The target was a DUF7352 domain-containing protein.

Target sequence: MRTIYKYPIPIEGAFEIELPTGAMILSFQSQNGVPCIWAMVDTGFVEEERSFRLFGTGHPIGNIPKGVSLHYIGTMQQSQIPPLVWHLFEEAKK

Starting nanobody (VHH), numbered sequentially along the chain: QVQLQESGGGLVQAGGSLRLSCAASGNTDGTNYMGWYRQAPGKEREFVAAISRKGRAIYADSVKGRFTISRDNAKNTVYLQMNSLKPEDTAVYYCASITAEYWGQGTQVTVSS

Computed backbone of the complex, before any changes:
């Protein structure tokens, strides 16, 4: 069955999430104070690890392995006062 | 559809411990991330903890080091071990399938001083 699943994420510079094979990430937003991604999935497909990077505005982007590219997913405001803004990317092999 | 049944709530003295359980039944494809939220009177519902099918856990800062989330995939059951309880932990605790956005009915936890 094709549907949209929600996945909470940690606020960490690098992390992994198990997604059904072929999942298409749709958005990155905060819900009820919890940072989440939403993905279009086919239920019952084997889950696989997908790797992500999270950067704050103005923070350096470093430690990216050779042969890995970053694909932008979205930007989320965690708080307005003080402003705390996170930018989410997925790692992909070239 | 998944059905969620919480148990284990109750009255406990500050400094004490309590273990919540949440049994999932029905269609469990949407149970990759399961977790707990809580709502105290007069406050917004807040995230407590989540755990993936693989055992990756995420905690709210307010409970890190005191609460431990775990799961038994064979029983389709998620647990919340709550240690060093404080009166501020008093709330209705809701089990959730975070992945598919299903909620249990809630179980009351009351921490007395």
């Amino acid at each position: 069955m094709r549907t949209i699943y929600k996945y909470p994420i940690p606020i960490e510079g690098a992390f992994e999430i198990e997604l059904p094979t072929g999942a298409m990430i749709l958005s990155f937003q905060s819900q009820n104070g919890v940072p989440c991604i939403w993905a279009m999935v086919d239920t019952g497909f084997v889950e696989e690890e997908r790797s992500f990077r999270l950067f704050g505005t103005g923070h350096p982007i470093g430690n990216i392995p050779k042969g890995v590219s970053l694909h932008y997913i979205g930007t989320m405001q965690q708080s307005q006062i003080p402003p705390l803004v996170w930018h989410l990317f997925e790692e992909a092999k070239k | 559809q998944v059905q969620l049944q919480e148990s284990g709530g109750g009255l406990v003295q500050a400094g004490g411990s309590l273990r919540l359980s949440c049994a999932a039944s029905g269609n469990t494809d949407g149970t990759n991330y399961m977790g707990w939220y809580r709502q105290a009177p007069g406050k917004e519902r807040e995230f407590v903890a989540a755990i993936s099918r693989k055992g990756r856990a995420i905690y709210a800062d307010s409970v890190k080091g005191r609460f431990t989330i775990s799961r038994d995939n064979a029983k389709n059951t998620v647990y919340l071990q709550m240690n060093s309880l404080k009166p501020e932990d008093t709330a209705v605790y809701y089990c959730a399938s975070i992945t598919a956005e299903y909620w249990g009915q809630g179980t009351q936890v009351t921490v007395s001083s």

All structures and effects described here came from computational predictions of the interface, not from measurements.

## Trial 1: N32→K

The starting nanobody served as the first template. Its N32, in CDR1, rested against target Y7 and hydrogen-bonded to target E47 and the backbone of E18. With N32→K, predicted affinity was far lower. The variant could not be placed reliably on the target, so its contacts were unknown. Lysine might seem a natural partner for a glutamate, but it was probably too long for the space asparagine occupied.

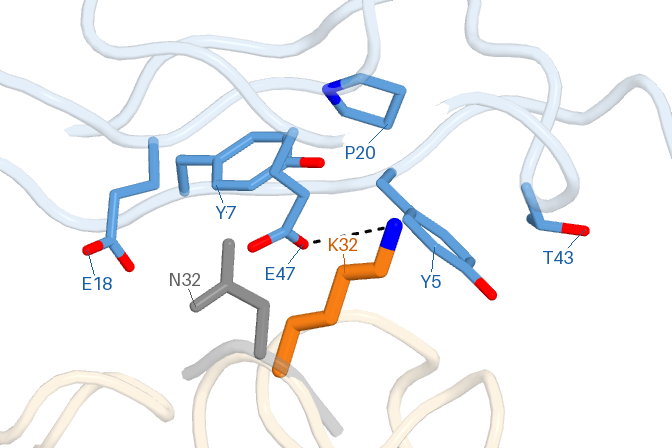
Binder change N32→K, with the old side chain in gray, the new one in orange, and target Y5, Y7, E18 and E47 among the residues in blue. Only one of the repeated predictions is pictured each time, with dashes for its possible hydrogen bonds; the text goes by what most predictions agree on, which may be fewer bonds.

## Trial 2: N32→L

N32→L replaced the same hydrogen-bonding asparagine with a nonpolar residue of similar size. It came out far behind the template in the prediction. Leucine lay against target Y5, Y7, P20 and E47, while binder R56 lost its salt bridge to target E18. The added packing apparently could not make up for the missing hydrogen bonds.

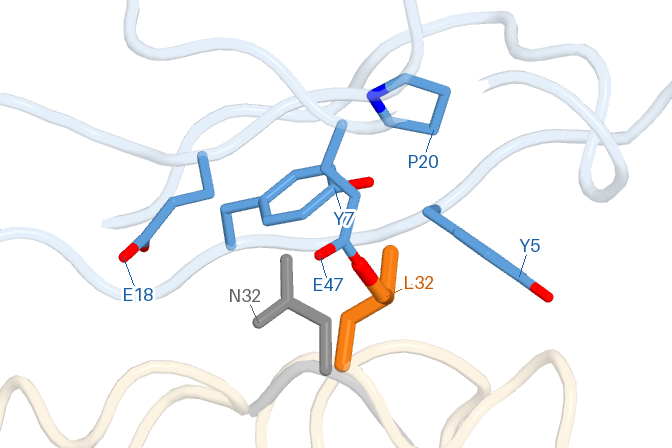
Binder change N32→L beside target Y5, Y7, E18, P20 and E47.

## Trial 3: E101→I

In CDR3, binder E101 lay against target K6 and formed a salt bridge with it. E101→I was predicted to diminish binding. The nanobody shifted, isoleucine met target Y5 instead, and the CDR1 contacts rearranged, with binder G30 losing its backbone hydrogen bond to that tyrosine. The charge pair had probably helped hold the binder in position.

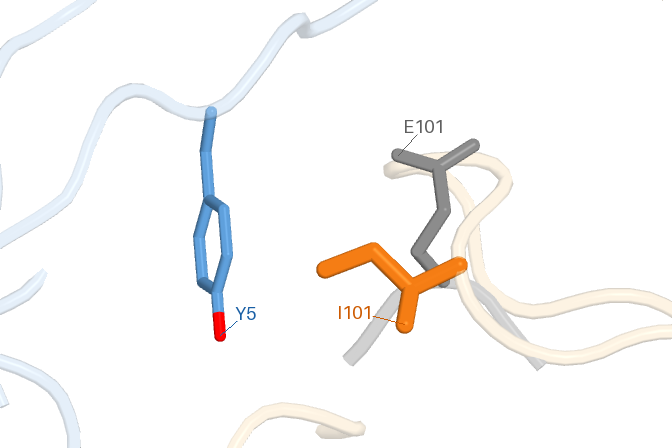
Binder change E101→I near target Y5, with the old binder superimposed on the new pose.

## Trial 4: T99→Q

Binder T99, in CDR3, touched target Y5 and Y7 and shared a backbone-to-backbone hydrogen bond with target K6. The calculation disfavored T99→Q. Glutamine kept all these contacts, so they did not explain the result. Elsewhere some hydrogen bonds appeared, but binder N32 lost its hold on target Y7 and the E18 backbone. The longer side chain may have fitted less comfortably beside the tyrosines.

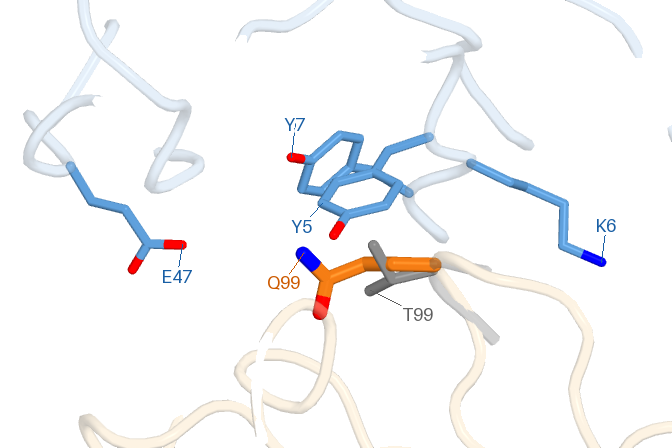
Binder change T99→Q with target Y5, K6, Y7 and E47.

## Trial 5: Y33→T

Y33→T removed a CDR1 aromatic ring that leaned on target Y7 and P8. Predicted affinity was higher, and this variant became the template. Threonine kept only the P8 contact, and the loop's other contacts reorganized. Binder D29 took over from G30 in making a backbone hydrogen bond to target Y5 and also reached target T43. Binder N32 traded target Y7 for Y5 and released the E18 backbone. A smaller residue at position 33 may have let CDR1 settle more easily against the target.

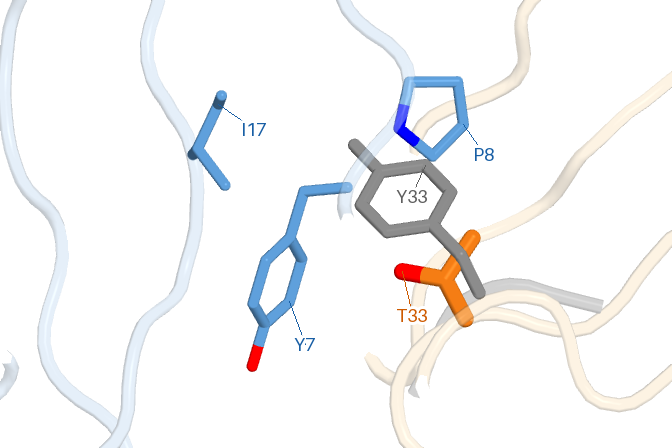
Binder change Y33→T next to target Y7, P8 and I17.

## Trial 6: T99→I

On the template now carrying T33, T99→I altered the threonine that touched target Y5 and Y7 and paired with the backbone of K6. The change was strongly disfavored by the calculation, and no dependable binding geometry emerged. Isoleucine shares threonine's branching but is larger and lacks the hydroxyl, which suggested that branching alone was not enough here.

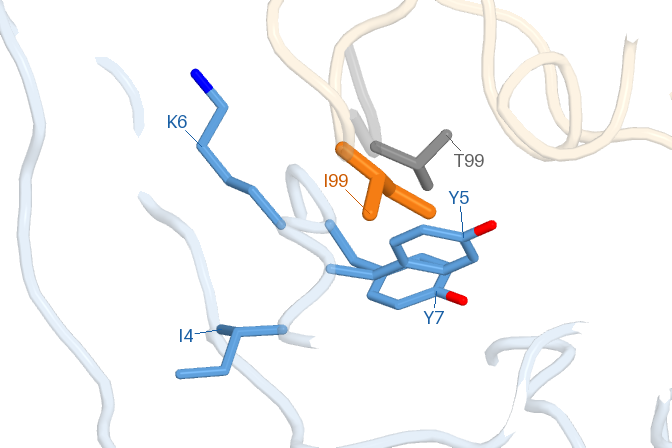
Binder change T99→I, overlaid on the earlier design's pose, with target I4, Y5, K6 and Y7.

## Trial 7: G30→E

Binder G30, in CDR1, only grazed target Y5. G30→E was predicted to diminish binding sharply. The glutamate did pack against Y5, but binder D29 lost its backbone hydrogen bond to that residue, and binder S52 lost its hydrogen bond to target E18. The loop may have relied on glycine's small size or backbone freedom.

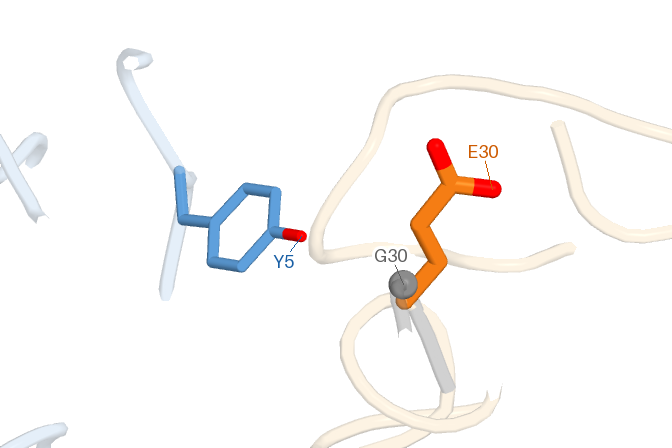
Binder change G30→E beside target Y5.

## Trial 8: D29→P

D29→P replaced the CDR1 residue that made a backbone hydrogen bond to target Y5 and touched target T43. The variant came out behind in the prediction. Proline kept neither interaction and merely brushed Y5. Its ring restricts the backbone and leaves no amide hydrogen to donate, either of which could have cost the hydrogen bond.

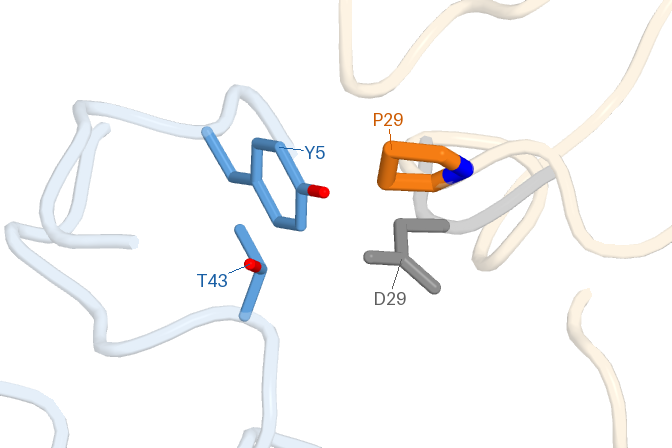
Binder change D29→P with target Y5 and T43.

## Trial 9: E101→W

E101→W put a large aromatic residue in place of the CDR3 glutamate that paired with target K6. Predicted affinity fell far below the template's. The modelled complex was too uncertain for contacts to be read. Like isoleucine earlier, tryptophan could not form the salt bridge, and its bulk may have added to the penalty.

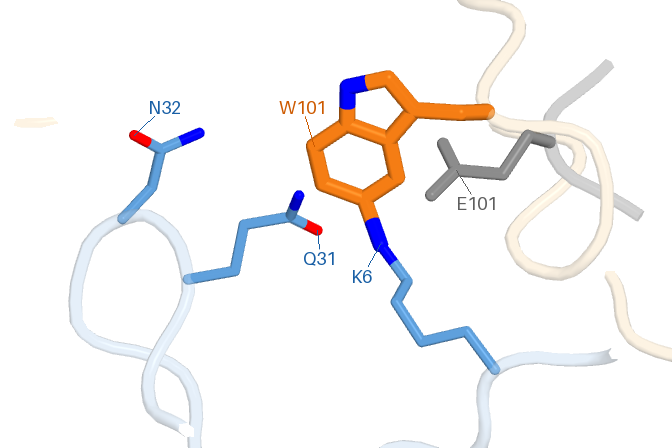
Binder change E101→W near the target's K6, Q31 and N32.

## Trial 10: G30→S

G30→S added a small polar side chain where the binder's glycine skimmed target Y5. The calculation disfavored it, though less heavily than glutamate. Serine hardly engaged Y5 either, while binder D29 lost its packing against target T43 and binder R56 its packing against target E16. Both changes at position 30 were consistent with a loop that fitted best without a side chain there.

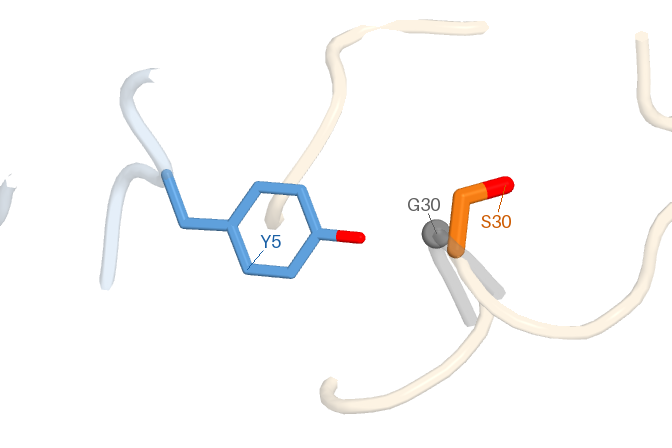
Binder change G30→S next to target Y5.

## Trial 11: I58→A

Binder I58, in CDR2, covered target P8, I9 and P10, a nonpolar stretch where a strand runs into a loop. I58→A came out far behind in the prediction. Alanine made no consistent contact with the target, the nanobody shifted, and binder N32 lost its hydrogen bond to target E47. Isoleucine's hydrophobic bulk probably served as an anchor for the wider interface.

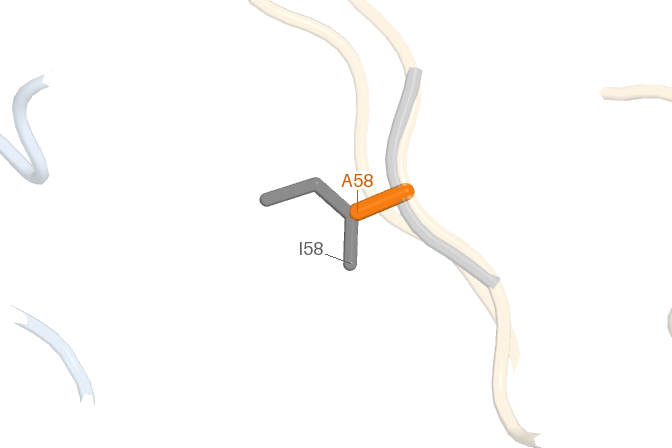
Binder change I58→A, with the old binder superimposed on the new pose.

## Trial 12: R56→Y

In CDR2, binder R56 lay along target E16, hydrogen-bonded to its backbone and formed a salt bridge with target E49. Predicted affinity was much lower with R56→Y. Tyrosine gave up all of these interactions and rested on target P10. A neutral ring was likely a poor substitute for a long, positively charged side chain on this acidic patch.

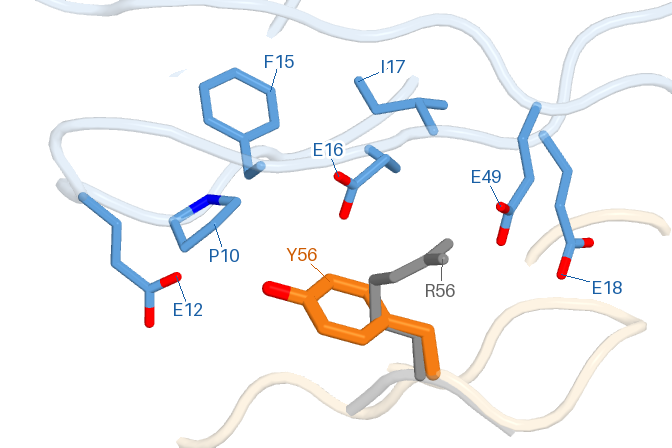
Binder change R56→Y among target residues including P10, E16, E18 and E49.

## Trial 13: A100→P

Binder A100, in CDR3, made only glancing contact with target Y5. A100→P was predicted to diminish binding greatly, and the variant had no trustworthy placement on the target. Alanine's slight contact did not account for so large an effect. Proline may have distorted the backbone that presented its neighbors, T99 and E101, to target K6.

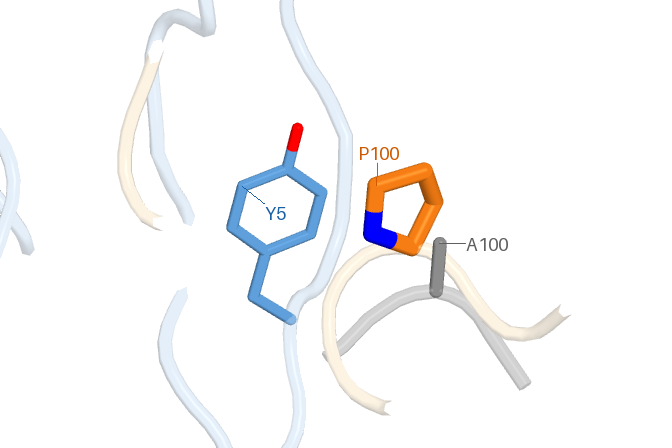
Binder change A100→P, overlaid on the earlier design's pose, near target Y5.

## Trial 14: N32→V

In the template, binder N32 sat against target Y5 and hydrogen-bonded to target E47. The calculation heavily disfavored N32→V. Valine scarcely reached either residue, and binder D29 lost contact with target T43. Together with lysine and leucine, this pointed to a need for asparagine's combination of compact size and hydrogen bonding.

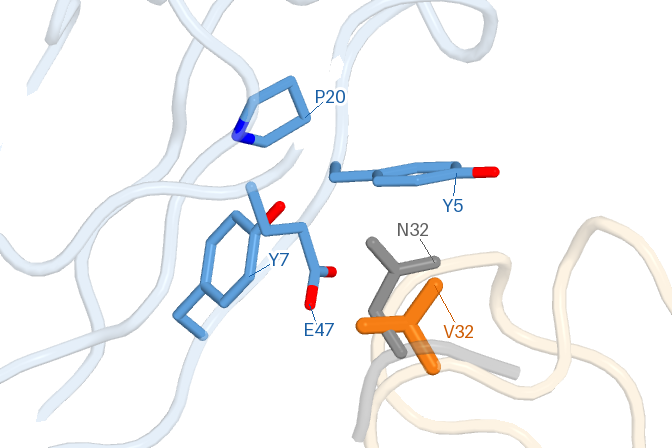
Binder change N32→V with target Y5, Y7, P20 and E47.

## Trial 15: T99→Y

T99→Y introduced an aromatic ring where the binder's threonine met target Y5 and Y7 and bonded to the K6 backbone. It finished far behind the template in the prediction, with no credible arrangement of the complex. Glutamine, isoleucine and tyrosine differ in chemistry but are all larger than threonine, so limited room was the simplest inference.

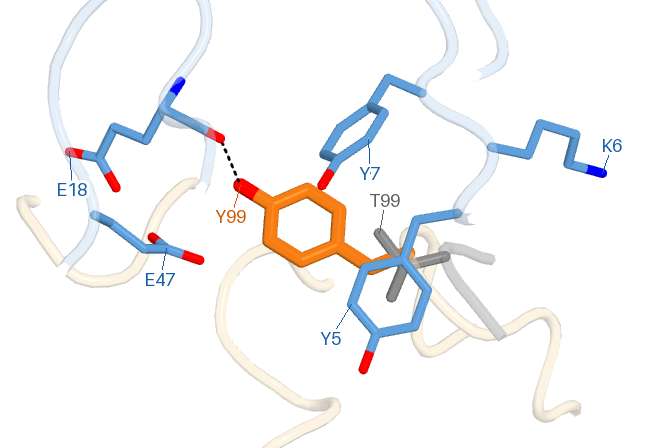
Binder change T99→Y beside target Y5, K6, Y7, E18 and E47.

## Trial 16: T33→V

Binder T33 touched target P8, and T33→V exchanged its hydroxyl for a methyl group. The change was predicted to boost binding and was kept in the template. Valine held on to P8 and added contact with target Y7. The original tyrosine had touched both too, so the advantage probably lay in reaching this surface with a compact, fully nonpolar side chain.

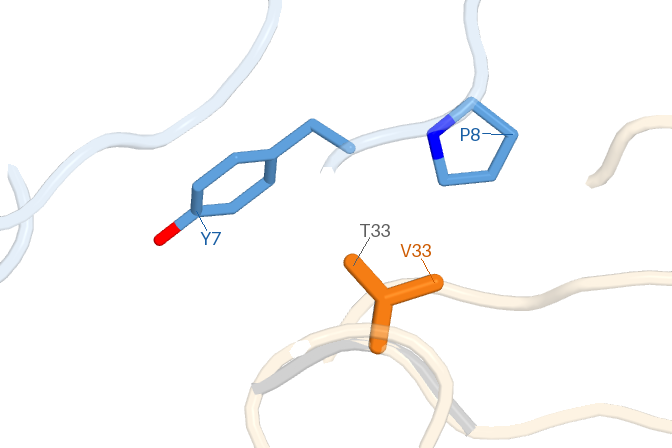
Binder change T33→V next to target Y7 and P8.

## What the predictions favored

The best design differed from the starting nanobody only by Y33→V, reached by way of threonine, and its predicted affinity was far higher than at the start.

Final sequence: QVQLQESGGGLVQAGGSLRLSCAASGNTDGTNVMGWYRQAPGKEREFVAAISRKGRAIYADSVKGRFTISRDNAKNTVYLQMNSLKPEDTAVYYCASITAEYWGQGTQVTVSS

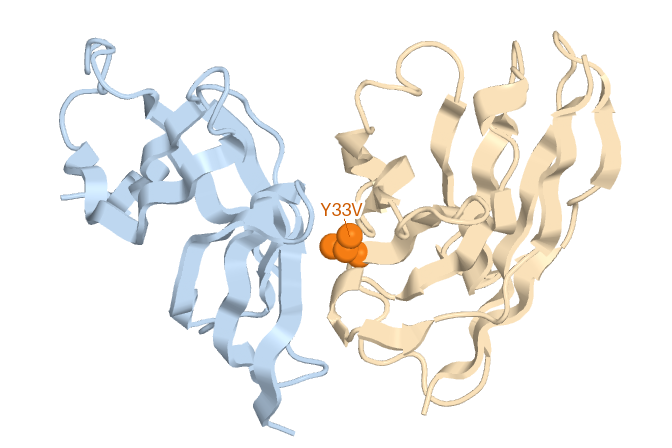
The whole final complex, with the target in pale blue, the binder in pale orange and the side chain from Y33→V as orange spheres.

The predictions favored a binder that fitted closely along the target stretch from Y5 to P10. This called for a small nonpolar residue at binder position 33, against target Y7 and P8, and a larger one, I58, over target P8 to P10. Compact binder T99 paired with the backbone of target K6, while acidic E101 met that lysine's charge. Binder I98 on target P8 and framework F47 on target V34 added packing, though neither was varied.

At the target's glutamates, the predictions favored polar and basic partners: binder N32 for target E47, and binder R56 for target E16, E18 and E49. Binder S52 and K54, also untested, contacted the same acidic patch.

The calculation disfavored removing the charge at binder position 56 or 101, shrinking I58, enlarging T99, replacing N32, adding a side chain at G30, and placing proline at 29 or 100. Even loop positions that made little contact were best left as they were, probably because they helped position the residues that carried the interface.